# A nanobody at a helix-and-strand surface of a quinone methyltransferase

A protein surface that mixes hydrocarbon with charge poses a double problem: a partner gains by covering the nonpolar groups, but pays for any polar group that it strips of water and leaves unpaired. Demethylmenaquinone methyltransferase (2-methoxy-6-polyprenyl-1,4-benzoquinol methylase) presented such a site, with aromatic, aliphatic and charged side chains spread over helix, strand and loop. The binder was a nanobody (VHH).

Target sequence: MNRLLRPSHWPKTIPTLTLEQQRIRDDFMRHWLEVLPNRFGIIEEFNHGYPLSTFKPGCRTLEIGAGLGAHLRFEKLDQQEYTALELRAELANALAAKFPGVRALVGDCQKHIDAPDRYFDRVLAIHVLEHLPDLPRALDEIKRVLKPNGFFSVLIPCEGGLAYTLARNISARRIFEQRYKQSYDWCIASEHINVPSEILPELRARFRVVHQTHFPLWLPIMTANLVIGLTLTRGS

Starting nanobody: QLQLVESGGGLVQAGGSMRLSCAASGTIEFAFLGWHRQAPGKQRELVAKIFLSLPGYDDSVKGRFTISRDNTKNTVYLQMNSLKVEDTAVYYCAALVIAEGFASYWGQGTQVTVSS

Structure prediction before any mutation:
């Protein structure tokens, strides 16, 4: 297994999107949210519910890549010290304004997380690791700031599985290619640069997996599932 | 210390229905909950599990058993329909609480006997 699945080139080089491609990606993300009804509510329950299994009152929690705060609505924020790390200052500022009890940090987890060693009881990465060109360095920083008895929760898509591929081909790809008259492939390649076969070895190299599940079938069948949920501890 | 107490077991004829309950002494909101069973001379096996509102079932009970929960009562349920003699077992409620260091909690079990 390790001989066949050991990527040797971190950090990854990703093509710079043109200004027009950036505009298309941003418009597509907005359009996609507008045309999708609540049919994905079960997926969102899993994505935002699974990390809650590590919650307990009084813990210190770090969320990597909190975005516009979609996960924060699911958390018991008044019972924990919550920190959100965002790469872009405008997102961190918007989060701080909307959730005044949350500490918003601006930073890049691939370089440095502005927090002490062994500080957090919980670290969450909800659909984040598939986007990180320097995944090993990000994971080293996450390990650094995680308490010895702390938990790291990870949600990643089952990229390359049959169910995931069909959902993309039937909905997102068709809508994208009809709307923009361009291949969806550059968009998804620039967005999801790491697949589970690349992410899982990097996680296992740094952490011990203590719980793993798959949605919706609950079995470790990549081809039939959409999302992988993992709970990890510091292995060493 | 979460305590789990099962109830609702007993004797039922094949083809019948029965509902098991498992009352918890504290919150089960973020616990992984399950029902296991152990038939005489057999190993304990998971038959149904639930996390939040998301259930899962062993193939042997799919379509016949339904797991559900009520967080306001800290209770998890197992509705068993179309019961078969091979469903005869002691049924155990279990909870896994990851946040408490993977603490596993078990009830003492309730006997379900399905007669032909």
């Amino acid at each position: 297994m390790n001989r066949l699945l050991r990527p040797s080139h971190w950090p990854k080089t990703i093509p710079t999107l043109t200004l027009e491609q950036q505009r298309i990606r941003d418009d597509f993300m907005r359009h996609w949210l507008e045309v999708l009804p609540n049919r994905f509510g079960i997926i969102e329950e899993f994505n935002h519910g699974y990390p809650l299994s590590t919650f307990k009152p009084g813990c210190r929690t770090l969320e990597i890549g909190a975005g516009l705060g979609a996960h924060l609505r699911f958390e018991k924020l008044d019972q924990q010290e919550y920190t959100a790390l965002e790469l872009r200052a405008e997102l961190a500022n918007a989060l701080a304004a909307k959730f005044p009890g949350v500490r918003a940090l601006v930073g890049d987890c691939q370089k440095h997380i502005d927090a002490p060693d062994r500080y957090f009881d919980r670290v969450l990465a909800i659909h984040v690791l598939e986007h990180l060109p320097d995944l090993p360095r990000a994971l080293d920083e996450i390990k650094r700031v995680l308490k010895p008895n702390g938990f790291f929760s990870v949600l990643i898509p089952c990229e390359g599985g049959l169910a995931y591929t069909l959902a993309r081909n039937i909905s997102a790809r068709r809508i994208f290619e009809q709307r923009y008259k361009q291949s969806y492939d550059w968009c998804i390649a620039s967005e999801h640069i790491n697949v589970p076969s690349e992410i899982l070895p990097e996680l296992r190299a740094r952490f011990r997996v203590v719980h793993q599940t798959h949605f919706p079938l609950w079995l470790p069948i990549m081809t039939a599932n959409l999302v992988i949920g993992l709970t990890l501890t510091r292995g060493s | 210390q979460l305590q789990l107490v099962e109830s609702g077991g007993g004797l039922v004829q094949a083809g019948g229905s029965m509902r098991l309950s498992c009352a918890a002494s504290g919150t089960i909101e973020f616990a992984f909950l399950g029902w296991h069973r152990q038939a005489p001379g057999k190993q304990r096996e998971l038959v149904a599990k639930i996390f939040l509102s998301l259930p899962g079932y062993d193939d042997s009970v799919k379509g016949r058993f339904t797991i559900s929960r009520d967080n306001t009562k800290n209770t998890v349920y197992l509705q068993m329909n179309s019961l078969k003699v091979e469903d005869t077992a002691v049924y155990y409620c279990a909870a896994l609480v990851i946040a408490e260091g993977f603490a596993s909690y078990w009830g003492q079990g309730t006997q379900v006997t399905v007669s032909s």

All structures and outcomes described here came from model predictions, and none from experiment. Residues are numbered sequentially along each chain, without an antibody numbering scheme. Each mutant was made from the running best, initially the starting nanobody, and compared with it.

## L52W, I98L and A99P

The first mutant combined L52W in CDR2 with I98L and A99P in CDR3, and was expected to be a far weaker binder. Binder L52 had rested on target E45 and G49, and I98 on target S53, F151 and H211, while A99 had shared a backbone-to-backbone hydrogen bond with target S53. The mutant could not be placed reliably on the target. Proline lacks an amide hydrogen and tryptophan needs much more room than leucine, so either could have disturbed the fit.

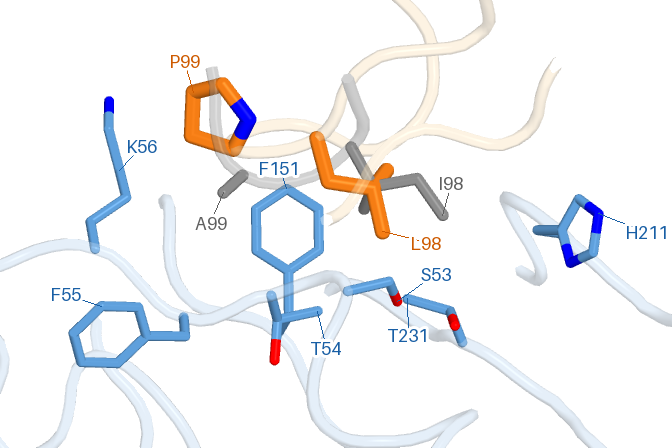
Binder mutations I98L and A99P near target S53, T54, F151 and H211, with old side chains in gray, new ones in orange and target residues in blue. Throughout, dashed lines are the polar contacts of just the one model drawn; some don't hold up in repeat predictions, and the text doesn't count them.

## F32N, L52I and L96I

The calculation strongly disfavored F32N, L52I and L96I, one mutation in each CDR. Binder F32 had lain against target Y50, S53 and H211, and binder L52 against the helix, whereas L96 had only grazed target H211. No dependable binding geometry emerged. Exchanging an aromatic ring for a small amide seemed the likeliest cause, although the two conservative mutations could not be cleared.

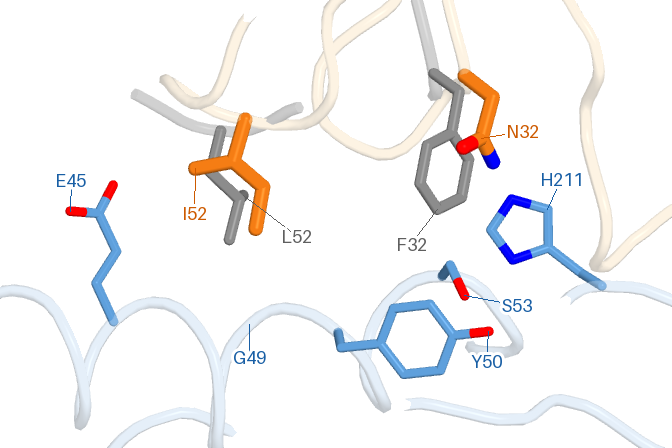
Binder mutations L52I and F32N beside target E45, G49, Y50, S53 and H211.

## F30Y, P55A and G101E

Together, F30Y in CDR1, P55A in CDR2 and G101E in CDR3 were predicted to be advantageous, and this mutant became the running best. Y30 covered target L52, F55 and K76 just as phenylalanine had, consistent with its retained ring. Binder positions 55 and 101 made no lasting contact before or after, so the contacts did not explain the gain.

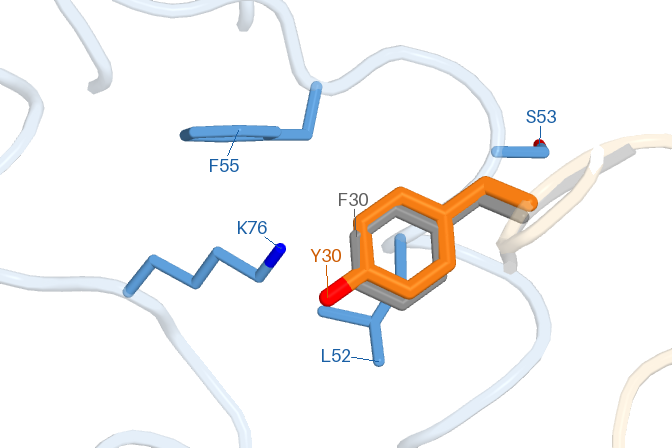
Binder mutation F30Y with target L52, S53, F55 and K76.

## L33V, L54G and L96T

The combination of L33V in CDR1, L54G in CDR2 and L96T in CDR3 was predicted to destabilize the complex greatly. Binder L54 had covered target F46 and F215, but glycine only brushed target L217, and T96 lost a marginal contact with target H211. Binder position 33 had no steady contact in either form.

Elsewhere, binder Y30, F32 and K49 gained contacts with target S53, T213 and L217, respectively. However, Y30 left target F55 and K76, and the salt bridge from binder E29 to K76 broke. The penalty could not be assigned to any one of these changes.

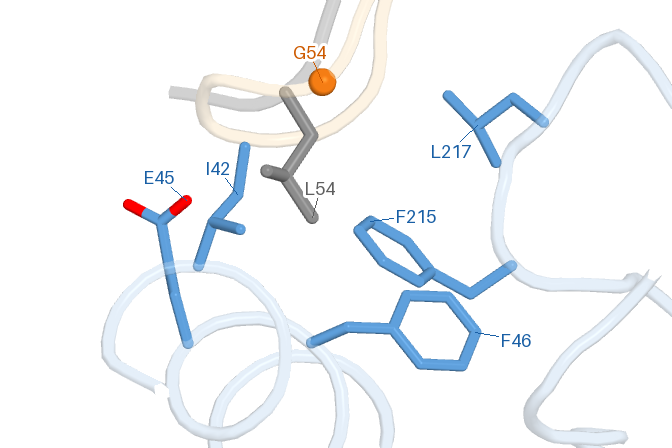
Binder mutation L54G among target I42, E45, F46, F215 and L217.

## F102G

The single CDR3 mutation F102G was expected to help, and it was carried forward. The phenyl ring had leaned on target V210, whereas glycine made no persistent contact. Lost packing could hardly account for an improvement; perhaps a smaller, more flexible residue let the loop settle with less strain.

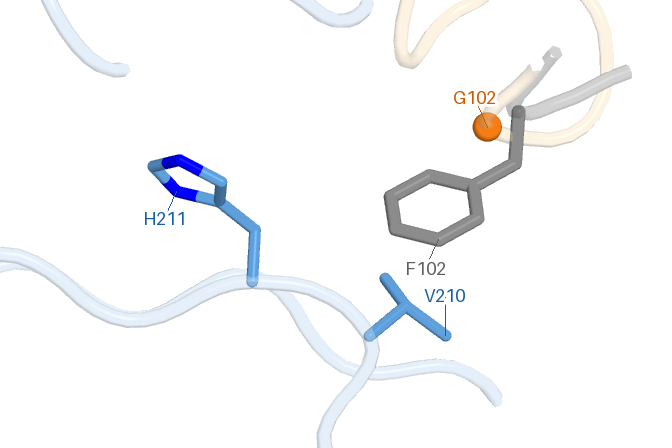
Binder mutation F102G next to target V210 and H211.

## Y30R, L52D and S53N

A much weaker binder was expected from Y30R in CDR1 with L52D and S53N in CDR2. In the running best, Y30 lay on target L52, F55 and K76, binder L52 sat over target G49, and binder S53 hydrogen-bonded to target E45 through both backbone and side chain. The mutant's position on the target was uncertain. Aspartate near target E45 and arginine near target K76 might each have brought like charges together where neutral groups had fitted.

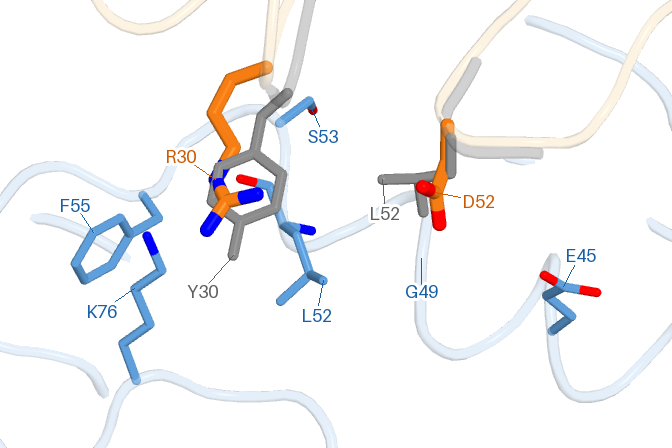
Binder mutations Y30R and L52D with target E45, G49, L52, F55 and K76.

## K49R, L54P and I98S

K49R and L54P in CDR2, joined by I98S in CDR3, were predicted to be severely damaging. Binder K49 had touched target W218, L54 had met target E45 and F46, and I98 had nestled among target F151, H211 and T231. With no trustworthy model of the new complex, the cause remained open. Serine would have supplied little of isoleucine's nonpolar surface, and proline might have distorted CDR2.

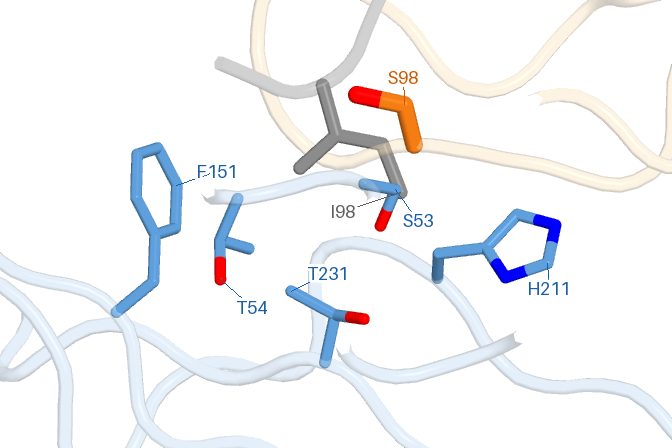
Binder mutation I98S near target S53, F151, H211 and T231.

## Y30F, S53F and A99V

The reversion Y30F, made with S53F and A99V, was expected to hurt badly. Binder F30 kept the partners of tyrosine, but F53 lost the hydrogen bonds to target E45 and found no steady contact in their place. Binder V99 still touched target T54 and K56, yet no longer bonded to the backbone of target S53. The added hydrocarbon apparently could not repay the loss of these directional interactions.

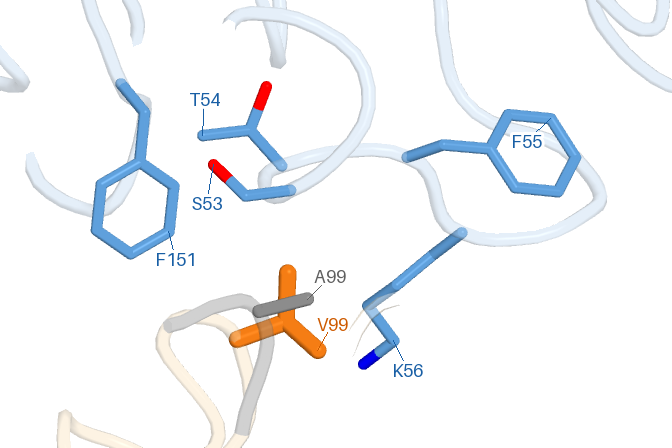
Binder mutation A99V alongside target S53, T54 and K56.

## S104T

S104T in CDR3 was predicted to be tolerated, with no appreciable change, and the running best stayed as it was. Neither serine nor threonine engaged the target steadily, which probably left the extra methyl group little to affect.

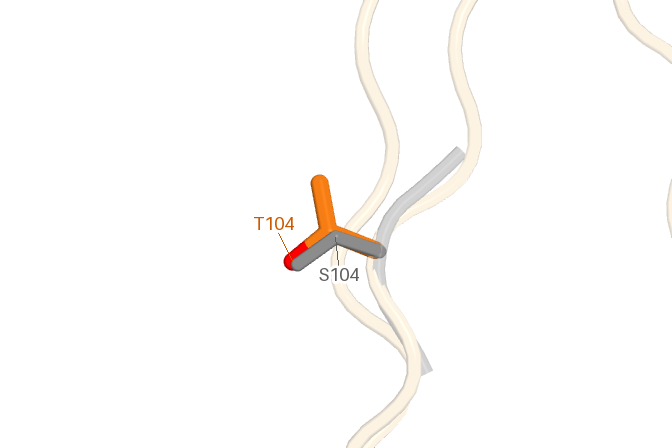
Binder mutation S104T, with no target residue near enough to be drawn.

## E29D, S53G and L54Y

The mutant bearing E29D in CDR1 and S53G and L54Y in CDR2 was heavily disfavored by the calculation. Binder D29 preserved the salt bridge to target K76. Y54 extended leucine's contacts with target E45 and F46 to I42 and F215, and hydrogen-bonded to E45 and the I42 backbone. Binder G53, however, gave up serine's bonds to E45. That loss may have outweighed the new contacts, or the tyrosine may itself have fitted poorly.

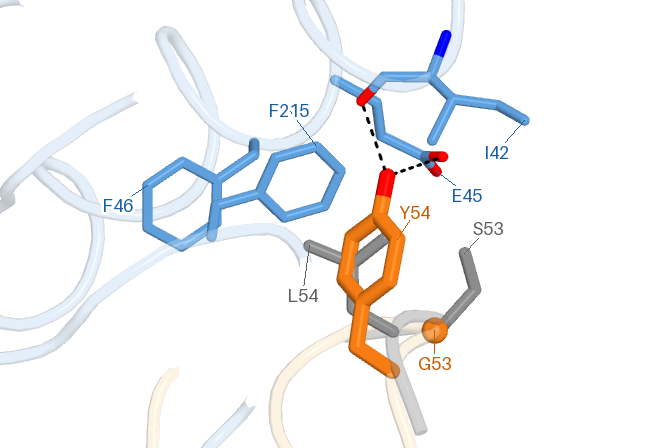
Binder mutations L54Y and S53G facing target I42, E45, F46 and F215.

## L54G, L96T and A103K

L54G and L96T, this time with A103K in CDR3, were predicted to stabilize the complex, and all three entered the running best. Binder G54 only skimmed target I42, E45, F215 and L217, where leucine had pressed on E45 and F46. T96 kept a glancing contact with target H211, and binder position 103 remained without a steady partner.

The nanobody shifted on the site. Binder Y30 gained target S53, F32 gained target T213 and F51 gained target F46, while Y30 left target F55 and K76 and the binder's E29 salt bridge opened. Removing leucine may have let the aromatic residues seat better. Yet L54G and L96T had also appeared in a strongly disfavored mutant, so the difference presumably lay with L33V, A103K or the intervening F102G.

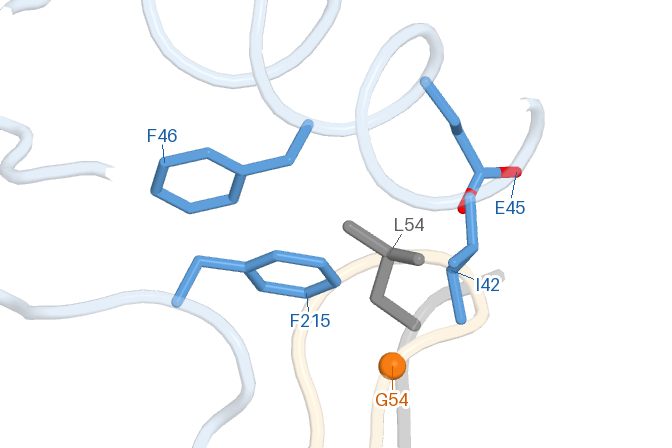
Binder mutation L54G with target I42, E45, F46 and F215.

## Y30N

On its own, Y30N in CDR1 was expected to give a weaker binder. Asparagine touched target L52 and S53, as tyrosine had. Since the partners were unchanged, the cost probably reflected the smaller, more polar surface that an amide offered to the target's leucine.

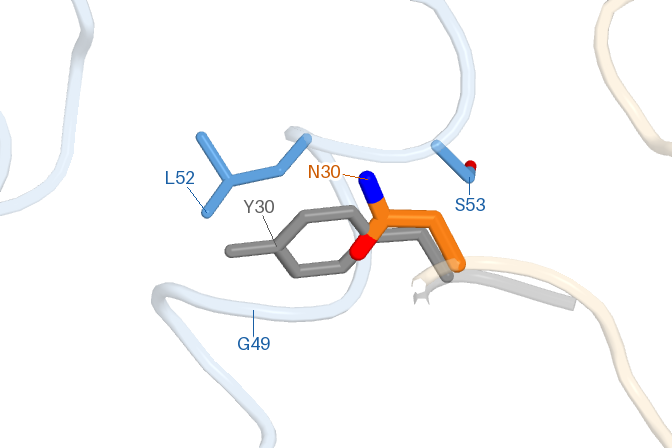
Binder mutation Y30N beside target G49, L52 and S53.

## K49Y, I50H and G102L

A large destabilization was predicted for K49Y and I50H in CDR2 with G102L in CDR3. Binder K49 had rested against target L217, which I50 barely reached, and G102 had just grazed target V210. The mutant adopted no reliable orientation. Crowding near the target loop was plausible, as was a penalty for restoring bulk at binder position 102.

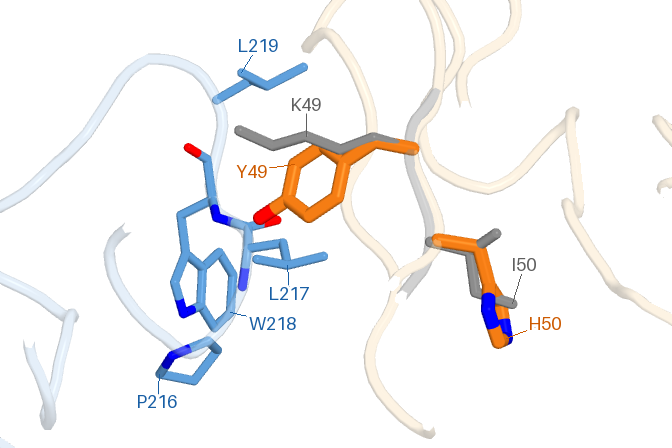
Binder mutations K49Y and I50H, laid onto the earlier design's pose, near target P216, L217, W218 and L219.

## S53T, A55L and I98P

S53T and A55L in CDR2, with I98P in CDR3, were expected to hurt greatly. Binder T53 touched target E45 and kept a hydrogen bond to it, but lost the bond from its own backbone. P98 retained target S53, H211 and T231 but no longer reached Y50, and L55 scarcely met target W218. Binder A99 gained target T54, while F51 lost target G49. A poorer fit along the helix was a reasonable inference, though no mutation was tested alone.

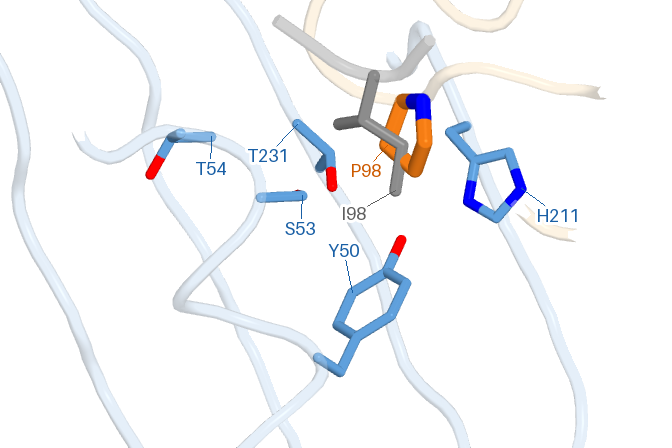
Binder mutation I98P among target Y50, S53, T54, H211 and T231.

## The resulting nanobody

The overall best design carried F30Y, L54G, P55A, L96T, G101E, F102G and A103K, and was expected to be a far stronger binder than the starting nanobody. Its interface was modelled with confidence. In that model binder E101, which had lacked a steady partner when introduced, lay against target F151 and V210 and formed a salt bridge with target R208.

Final sequence: QLQLVESGGGLVQAGGSMRLSCAASGTIEYAFLGWHRQAPGKQRELVAKIFLSGAGYDDSVKGRFTISRDNTKNTVYLQMNSLKVEDTAVYYCAATVIAEEGKSYWGQGTQVTVSS

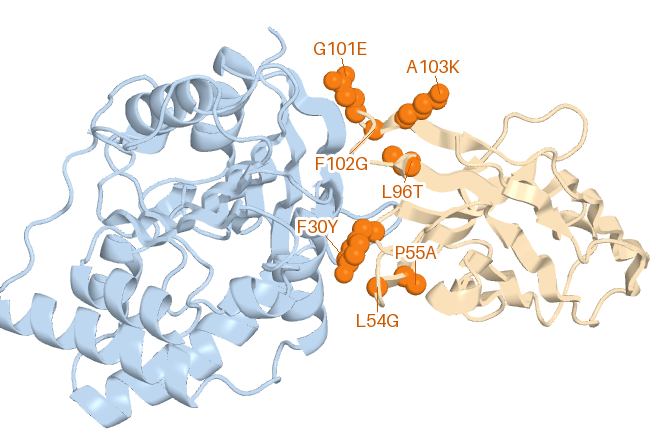
The whole final complex, with the target in pale blue, the binder in pale orange and side chains that differ from the start as orange spheres.

## What the predictions favored at this site

The predictions favored aromatic and aliphatic cover for the helix and neighboring strands. Binder Y30 lay on target L52 and S53, F51 on target F46, G49 and Y50, and binder L52 on target E45 and G49, while F32 and I98 each spanned target Y50 and H211. Polar recognition came from binder S53, bonded to target E45, and from E101, paired with target R208. Binder K49 and framework L46 met the target loop at L217 and L219, respectively.

Single mutations supported tyrosine over asparagine at binder position 30 and glycine over phenylalanine at 102; glycine at 54 was favored only in one combination. The other warnings came from grouped mutations and were less certain. On the binder, the calculations argued against replacing S53, putting small polar residues at 32 or 98, placing an acid or a bulky ring at 52, and introducing proline at 54, 98 or 99.